# Minibinder mutations against a Bacteroidota 8-oxo-dGTP diphosphatase

Target sequence: MKTIKVVCGIIRNGDKIFIARRRKEKSLGGFWEFPGGKLEDGEDPKDALERELQEELSMEVVVEDYFMTNIHKYSTFTIELIAYHCNFISAAGSSTDHDKSEWIIPSKLSEFNLAPADISIALKFIEVSWGR

Starting binder: MKKYLIPLKEIKFSKEEIEIYKSQLEFYKKEVKKGKEFIAKFIYKQMYNRFKFKGVEPEDATVENLKEVIDELEQVIKDYEANQ

Here is the predicted structure of the unmutated complex.
Amino acid sequence: MKTIKVVCGIIRNGDKIFIARRRKEKSLGGFWEFPGGKLEDGEDPKDALERELQEELSMEVVVEDYFMTNIHKYSTFTIELIAYHCNFISAAGSSTDHDKSEWIIPSKLSEFNLAPADISIALKFIEVSWGR
Amino acid sequence: MKKYLIPLKEIKFSKEEIEIYKSQLEFYKKEVKKGKEFIAKFIYKQMYNRFKFKGVEPEDATVENLKEVIDELEQVIKDYEANQ
Repeated sequence: MKTIKVVCGIIRNGDKIFIARRRKEKSLGGFWEFPGGKLEDGEDPKDALERELQEELSMEVVVEDYFMTNIHKYSTFTIELIAYHCNFISAAGSSTDHDKSEWIIPSKLSEFNLAPADISIALKFIEVSWGR
Repeated sequence: MKKYLIPLKEIKFSKEEIEIYKSQLEFYKKEVKKGKEFIAKFIYKQMYNRFKFKGVEPEDATVENLKEVIDELEQVIKDYEANQ
């Protein structure tokens, strides 16, 4: 069974966070996710996340603190999903890997069909951000 | 013609869907055991929006409602595998 290391961003702009839906022809197509991409050998995780967001979304962020890692076993592979807090700076508006995106209030995360690996990240984010 | 919601156990899932949900079943069982209302509402609403199964409205979902739906999903997976 193959293990894939992926970095992803919990990208904030004000009180909203960014989520995107994978294109149907991609692995896990049609699921919503915290965007990011594969970590390459020897690559710093924060640099990888900045690179992936720029390449996939034409998005500039500041990658901040580590948030959590979720290890999720699918039938044919295991994902090690490493999440960081990110602050949004700008975007040019298109994505190569996603067909939809939304800026949402975190409480709305449950309304989206999140990829299985991303569910634990969403739950923890809501739990630690619940401070009204 | 009105749309009808059906019990989760009656929904036909593809092989790919069964494999994905089997991977999530243990996570759901772990989370529901925590007995926390916000976890129950989160997971129930996500499942409801995906499957549109017959049940309580997500805003009214309890830990017990989630346990029931998880048990139904487990049975669907078992039945699918028994028919392979």

None of these binders has been made or tested, so every structure and binding effect here is a computed prediction.

## I20M/F27L/F42Y

The model suggests that I20M/F27L/F42Y impairs recognition of the target, and it cannot place the variant reliably. In the starting binder, helix 1 rests Ile20 on the target's Phe31 and Pro116, and Phe27 on Ile119, Ser120 and Leu123. Phe42, in helix 2, lies against a mostly hydrophobic patch that includes the target's Leu109, Leu123 and Ile126. Tyrosine's hydroxyl may be unwelcome there, but any of these mutations could be responsible.

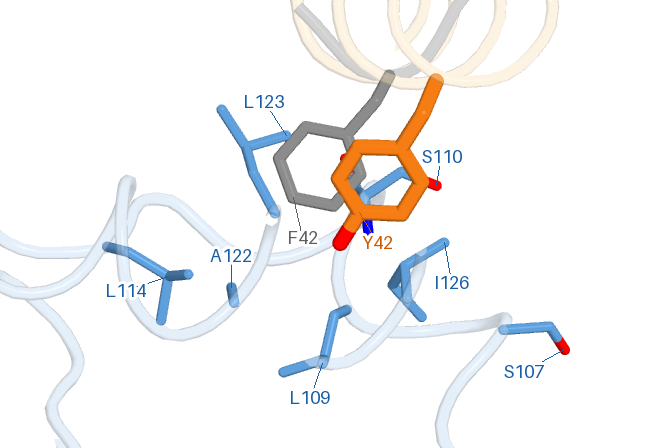
F42Y near the target's Leu109, Leu123 and Ile126, with the old side chain gray, the new one orange and target residues blue. Each close-up shows one of several predicted models, with close polar atoms joined by dashes; the discussion ignores those that don't recur across predictions.

## K36D/R50M

K36D/R50M is predicted to rank below the starting design. In the binder's loop, Lys36 forms a salt bridge with the target's Glu127, whereas aspartate pairs with its Arg132. In helix 2, Met50 keeps arginine's contact with the target's Asn113 but loses Phe31. The new contacts apparently fail to repay the lost ones.

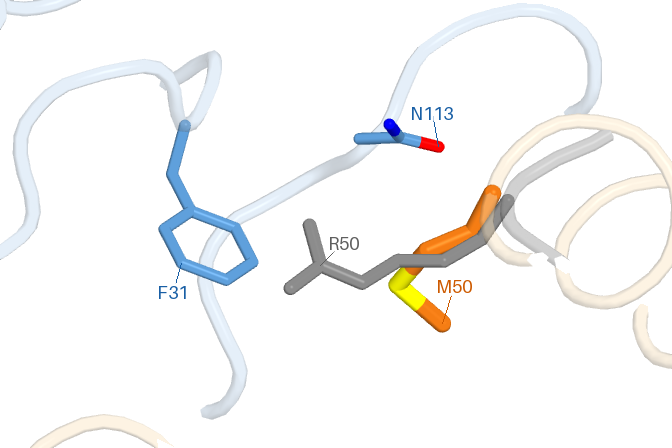
R50M beside the target's Phe31 and Asn113.

## E31K/F42H

With E31K/F42H, predicted engagement falls far below the start, and no dependable pose emerges. The binder's Glu31, in helix 1, only grazes the target's Leu123. I would sooner suspect His42, which brings a smaller, polar ring to the hydrophobic patch, though the charge reversal could contribute.

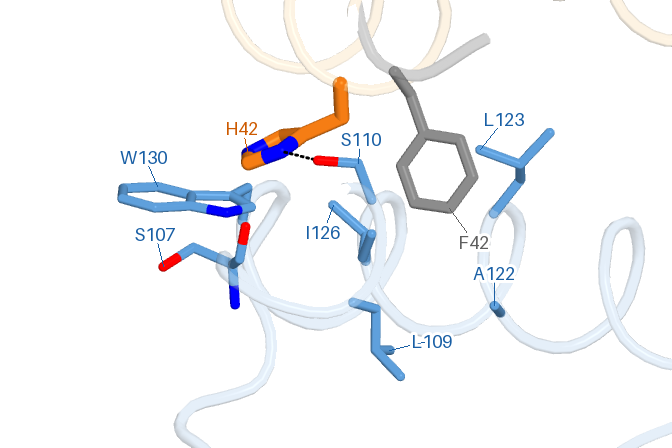
F42H among the target's Leu109, Ala122, Leu123 and Ile126.

## F38R/Q46R

According to the model, F38R/Q46R severely impairs recognition, leaving the pose uncertain. Both sit in the binder's helix 2, where Phe38 leans on the target's Glu127 and Gln46 hydrogen-bonds to the backbone of its Phe112. A long, charged arginine may not fit where glutamine's amide meets that backbone.

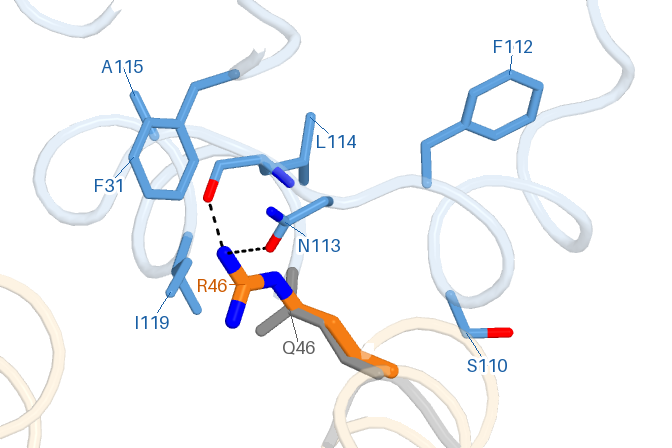
Q46R near the target's Phe112, Asn113 and Leu114.

## Q24S/F38E

Q24S/F38E places above the starting design in the predictions and is carried forward. In helix 1, Ser24 keeps glutamine's packing on the target's Pro116 and adds a hydrogen bond to its His72, which the binder's Ser23 gives up. Glu38 has no persistent contact, and the loop's salt bridge to the target's Glu127 disappears.

Meanwhile, the binder's Glu17 and Tyr21 reach the target's Phe31, and Glu16 bonds to the backbone of its Leu28. The smaller serine may let helix 1 settle differently, but neither mutation is tried alone.

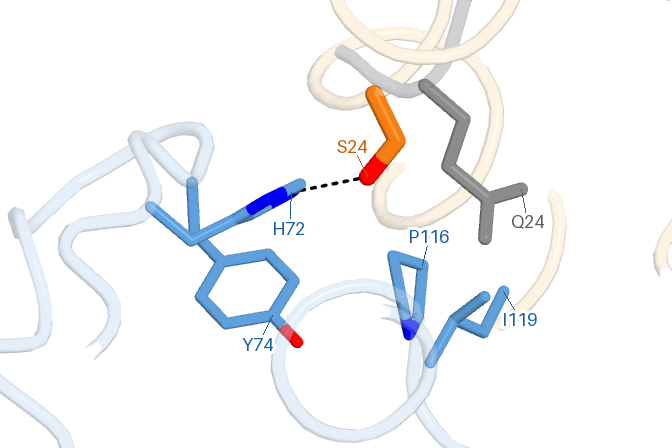
Q24S with the target's His72, Tyr74 and Pro116.

## E16I/Y21I/F27Q

The expected effect of E16I/Y21I/F27Q is a large drop from the best design so far. Along helix 1, Ile16 cannot make glutamate's hydrogen bond to the target's Leu28, and Ile21 loses tyrosine's contacts with its Phe31 and Asn113. Polar Gln27 merely brushes the target's Ser120 and Leu123, where phenylalanine covered His72 and Ile119. These losses probably add up.

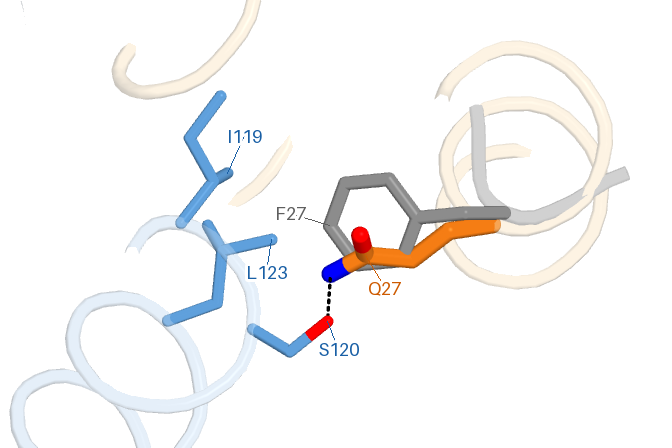
F27Q near the target's Ile119, Ser120 and Leu123, with the old binder laid onto the new pose.

## E19D

E19D probably leaves recognition intact, going by the model, and is not adopted. Both acids at this helix 1 position barely reach the target's Ser75, so shortening the side chain has little to disturb.

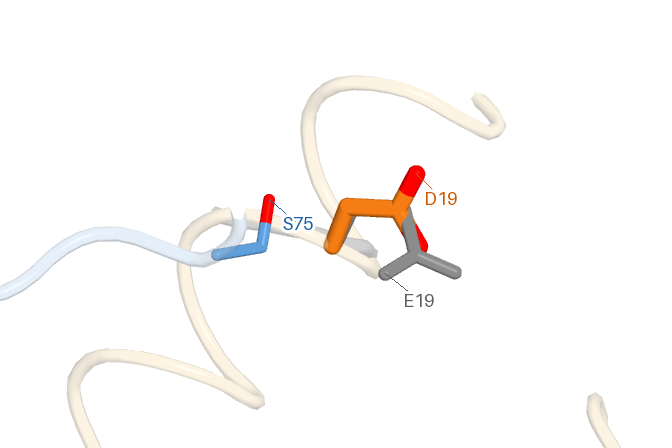
E19D next to the target's Ser75.

## I20K/R50E

Predictions put I20K/R50E far below the best design so far, without a trustworthy pose. The binder's Ile20 sits against the target's Leu28, Phe31 and Pro116, a nonpolar surface where lysine's charge would likely be costly. Glu50 also reverses the charge beside the target's Asn113, so the blame may be shared.

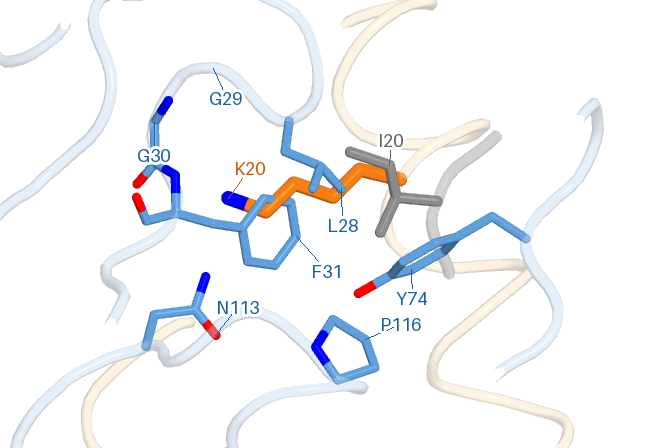
I20K near the target's Leu28, Phe31 and Pro116, with the variant laid onto the earlier design's pose.

## E16M/N49L

Modelled engagement with E16M/N49L is reduced relative to the best design so far. In helix 2, Leu49 extends asparagine's contact with the target's Glu111 to Phe112. However, Met16 loses the bond to the target's Leu28, and the binder's Glu17 and Tyr21 leave its Phe31. The losses on helix 1 may outweigh the added packing.

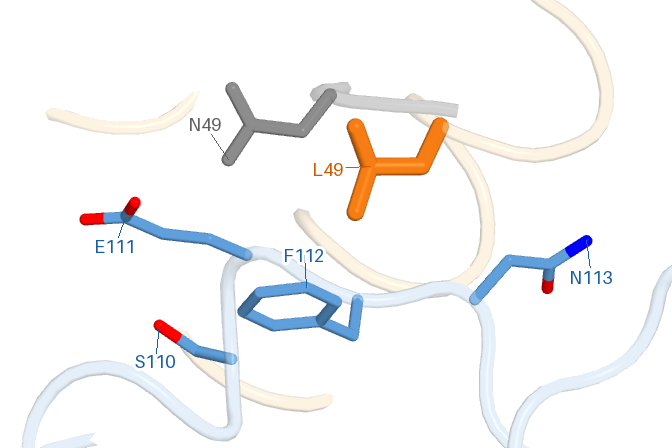
N49L beside the target's Glu111 and Phe112.

## N49L/R50M

The model indicates that N49L/R50M enhances recognition, making this the best design so far. Leu49 now spans the target's Glu111, Phe112 and Asn113, while Met50 trades arginine's contact with Asn113 for Phe31, whose aromatic ring suits a flexible, nonpolar partner.

The binder's Glu16, Glu17 and Tyr21 again lose contacts, so that loss is evidently tolerable here. Each mutation previously appeared in a lower-ranked variant. They may work together, or their earlier partners may have masked a benefit.

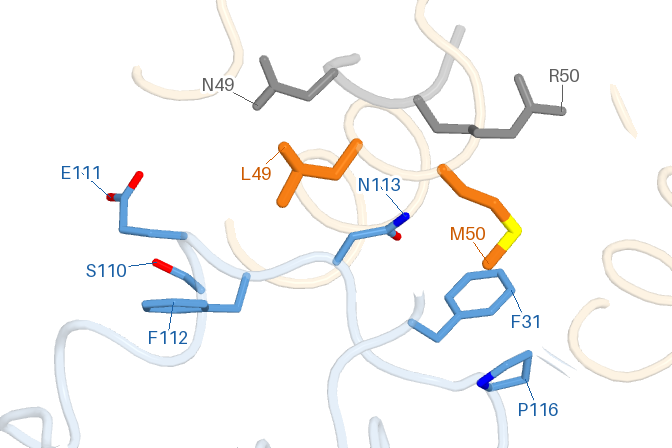
N49L/R50M with the target's Phe31, Glu111, Phe112 and Asn113, with the old binder laid onto the new pose.

## E19D/F51L/E72D

E19D/F51L/E72D is predicted to outrank the best design so far and replaces it. Asp19 now rests on the target's Ser75, which glutamate only skimmed. Binder positions 51 (helix 2) and 72 (helix 3) make no lasting target contact before or after. Since E19D alone was neutral in an earlier background, the contacts do not really explain this gain.

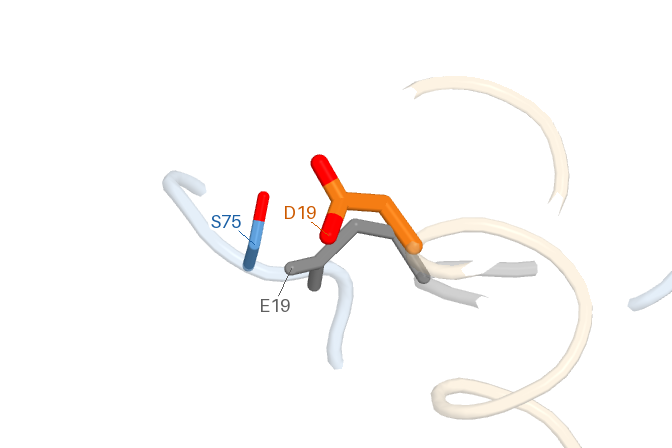
E19D alongside the target's Ser75.

## Y28N/F42V/Q46A

For Y28N/F42V/Q46A, computed engagement drops sharply and the pose becomes unreliable. The binder's Tyr28, in helix 1, hardly meets the target's Ile119, so the other mutations are likelier causes. Val42 is probably too small to cover the hydrophobic patch. Ala46 cannot reproduce glutamine's hydrogen bonds, which by now reach the target's backbone at Ser110, Phe112 and Leu114.

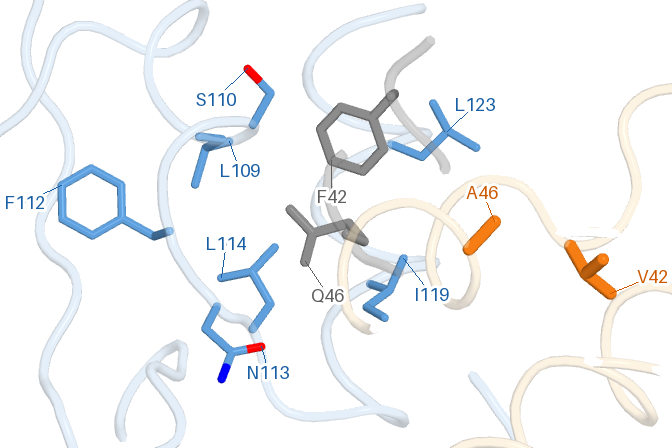
F42V/Q46A near the target's Leu109, Phe112, Leu114 and Leu123, with the variant laid onto the earlier design's pose.

## I20V/Q46R/L49M

Per the model, I20V/Q46R/L49M badly impairs recognition, with no convincing pose. Val20 offers less bulk to the target's Leu28, Phe31 and Pro116, and Met49 reshapes the side chain lying along its Glu111 to Asn113. Both are fairly conservative, so replacing the binder's backbone-binding Gln46 with arginine is again my main suspect.

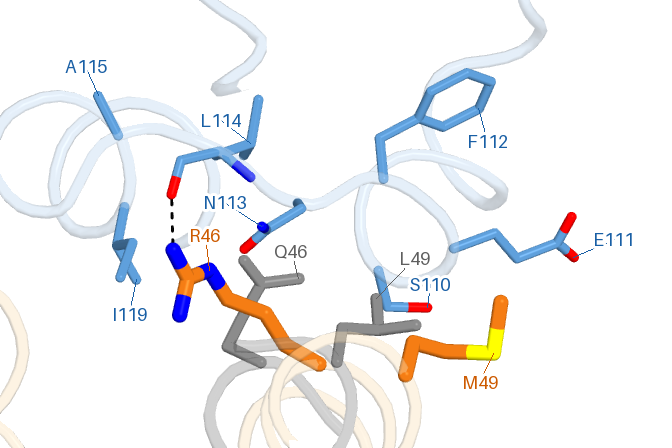
Q46R/L49M along the target's Glu111, Phe112, Asn113 and Leu114.

## F27M

F27M comes out about level with the best design so far in the predictions and is not kept. Met27 preserves the packing on the target's Ile119 but drops Ser120. Elsewhere, the binder's Phe42 picks up the target's Leu114, while Ile39 leaves its Glu127. This position seems to accept a sizeable nonpolar side chain without needing a ring.

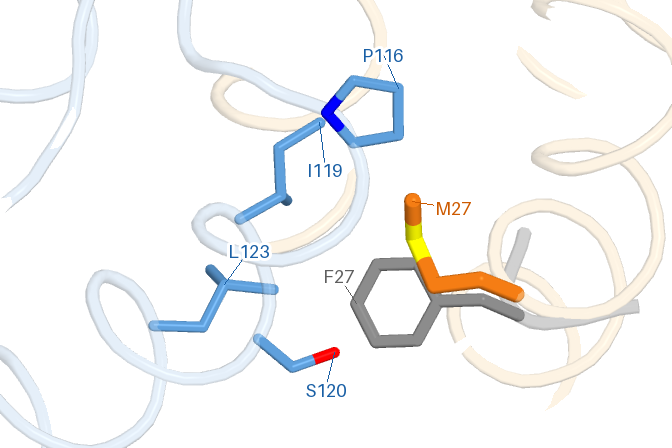
F27M near the target's Ile119, Ser120 and Leu123.

## E31D/Q46K/L49D

Predicted engagement with E31D/Q46K/L49D is greatly reduced, and the model finds no secure placement. Asp31 shortens a side chain that now rests on the target's Leu123. Lys46 removes the amide that bonds to the target's backbone, and Asp49 puts a negative charge where leucine lay against its Glu111. Each could plausibly hurt.

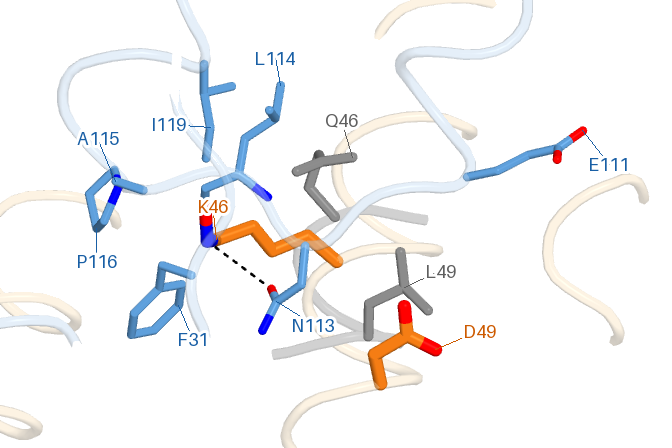
Q46K/L49D near the target's Glu111, Asn113 and Leu114.

## K45S

K45S probably enhances recognition, according to the model, and becomes the best design so far. In helix 2, Lys45 simply leans on the target's Ser110. Serine keeps that contact and adds a hydrogen bond to the same residue's backbone, although the binder's Ser23 loses a backbone hydrogen bond to the target's His72. As the only mutation, it earns the credit, likely because a short side chain holds its hydroxyl close to the target's backbone.

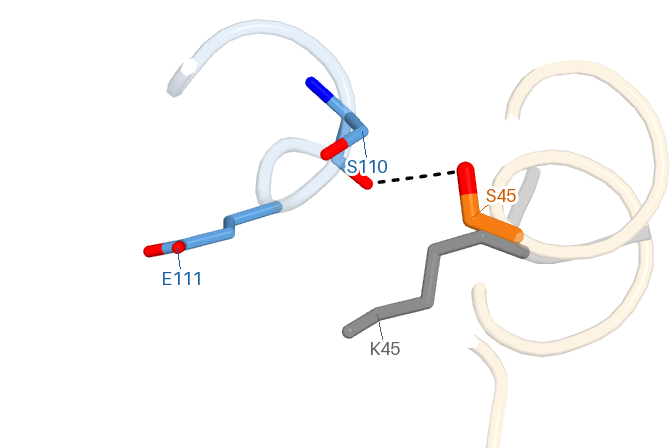
K45S beside the target's Ser110 and Glu111.

## E38I/L49N/M50R

The predictions place E38I/L49N/M50R far below the best design so far. Glu38 by now rests on the target's Trp130, and isoleucine keeps that contact while adding Ile126. But Asn49 only grazes the target's Ser110 and Glu111, and Arg50 leaves its Phe31 and Pro116 for Asn113. Restoring these original residues strips away packing, which supports the value of the Leu49/Met50 pair, though Ile38's effect cannot be separated.

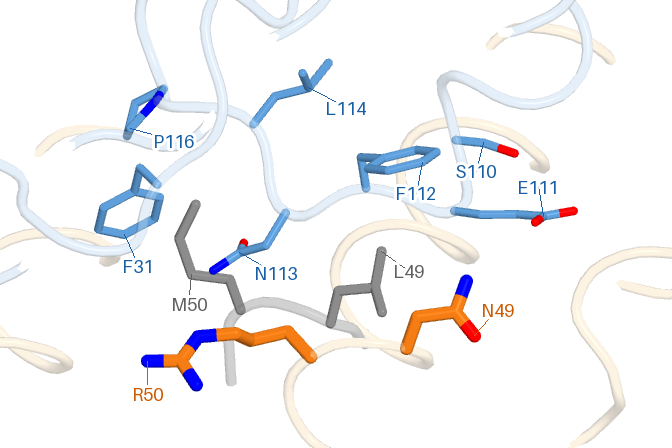
L49N/M50R near the target's Phe31, Glu111, Asn113 and Pro116.

## F42L/S45T

F42L/S45T is expected to reduce engagement greatly, and its pose is unresolved. Leu42 stays hydrophobic but lacks the broad ring that spans the target's Leu109, Ser110, Ala122, Leu123 and Ile126. Thr45 keeps a hydroxyl, yet its extra methyl could crowd the target's Ser110. Either might account for the drop.

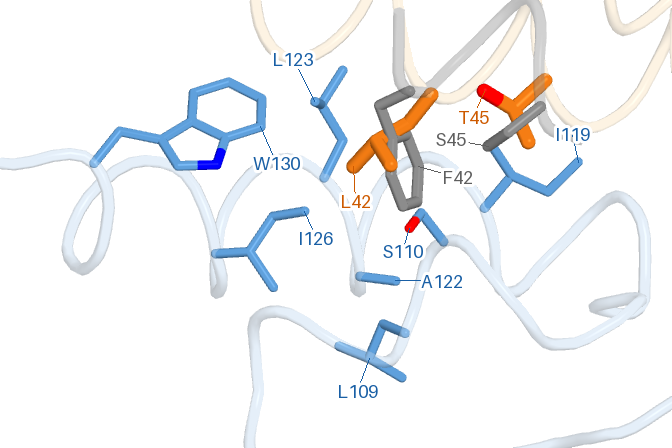
F42L/S45T near the target's Leu109, Ser110, Leu123 and Ile126, with the variant laid onto the earlier design's pose.

## The final design

The best design overall is the K45S variant, carrying E19D/Q24S/F38E/K45S/N49L/R50M/F51L/E72D relative to the start. It is predicted to be far better than the starting binder, with a confidently modelled interface.

Final binder: MKKYLIPLKEIKFSKEEIDIYKSSLEFYKKEVKKGKEEIAKFIYSQMYLMLKFKGVEPEDATVENLKEVIDDLEQVIKDYEANQ

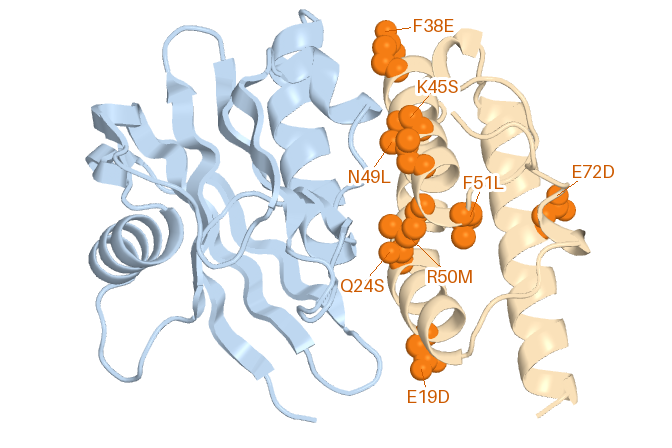
The whole final complex, with the target pale blue, the binder pale orange and side chains that differ from the start as orange spheres.

## What this target wants from a binder

On helix 2, the predictions favor Phe42 against the target's patch around Leu109, Leu123 and Ile126, and Gln46 bonding to its backbone at Phe112 and Leu114. Every variant replacing either lost a reliable pose, although all carried other mutations too. They also favor a small hydroxyl at binder position 45 for the target's Ser110 backbone, and the nonpolar Leu49/Met50 pair covering its Glu111 to Asn113, Phe31 and Pro116.

On helix 1, they favor Ile20 against the target's Leu28 and Phe31, and phenylalanine or methionine at position 27 against its Ile119. The binder's Ser23 supplies a hydrogen bond to the target's His72, while position 19, at the edge, accepts either acid.

The predictions argue against charge at binder positions 20, 46 and 49, a polar residue at 27, and anything smaller or more polar than phenylalanine at 42. The starting salt bridges appear dispensable, since the final interface relies on close packing and hydrogen bonds, largely to the target's backbone.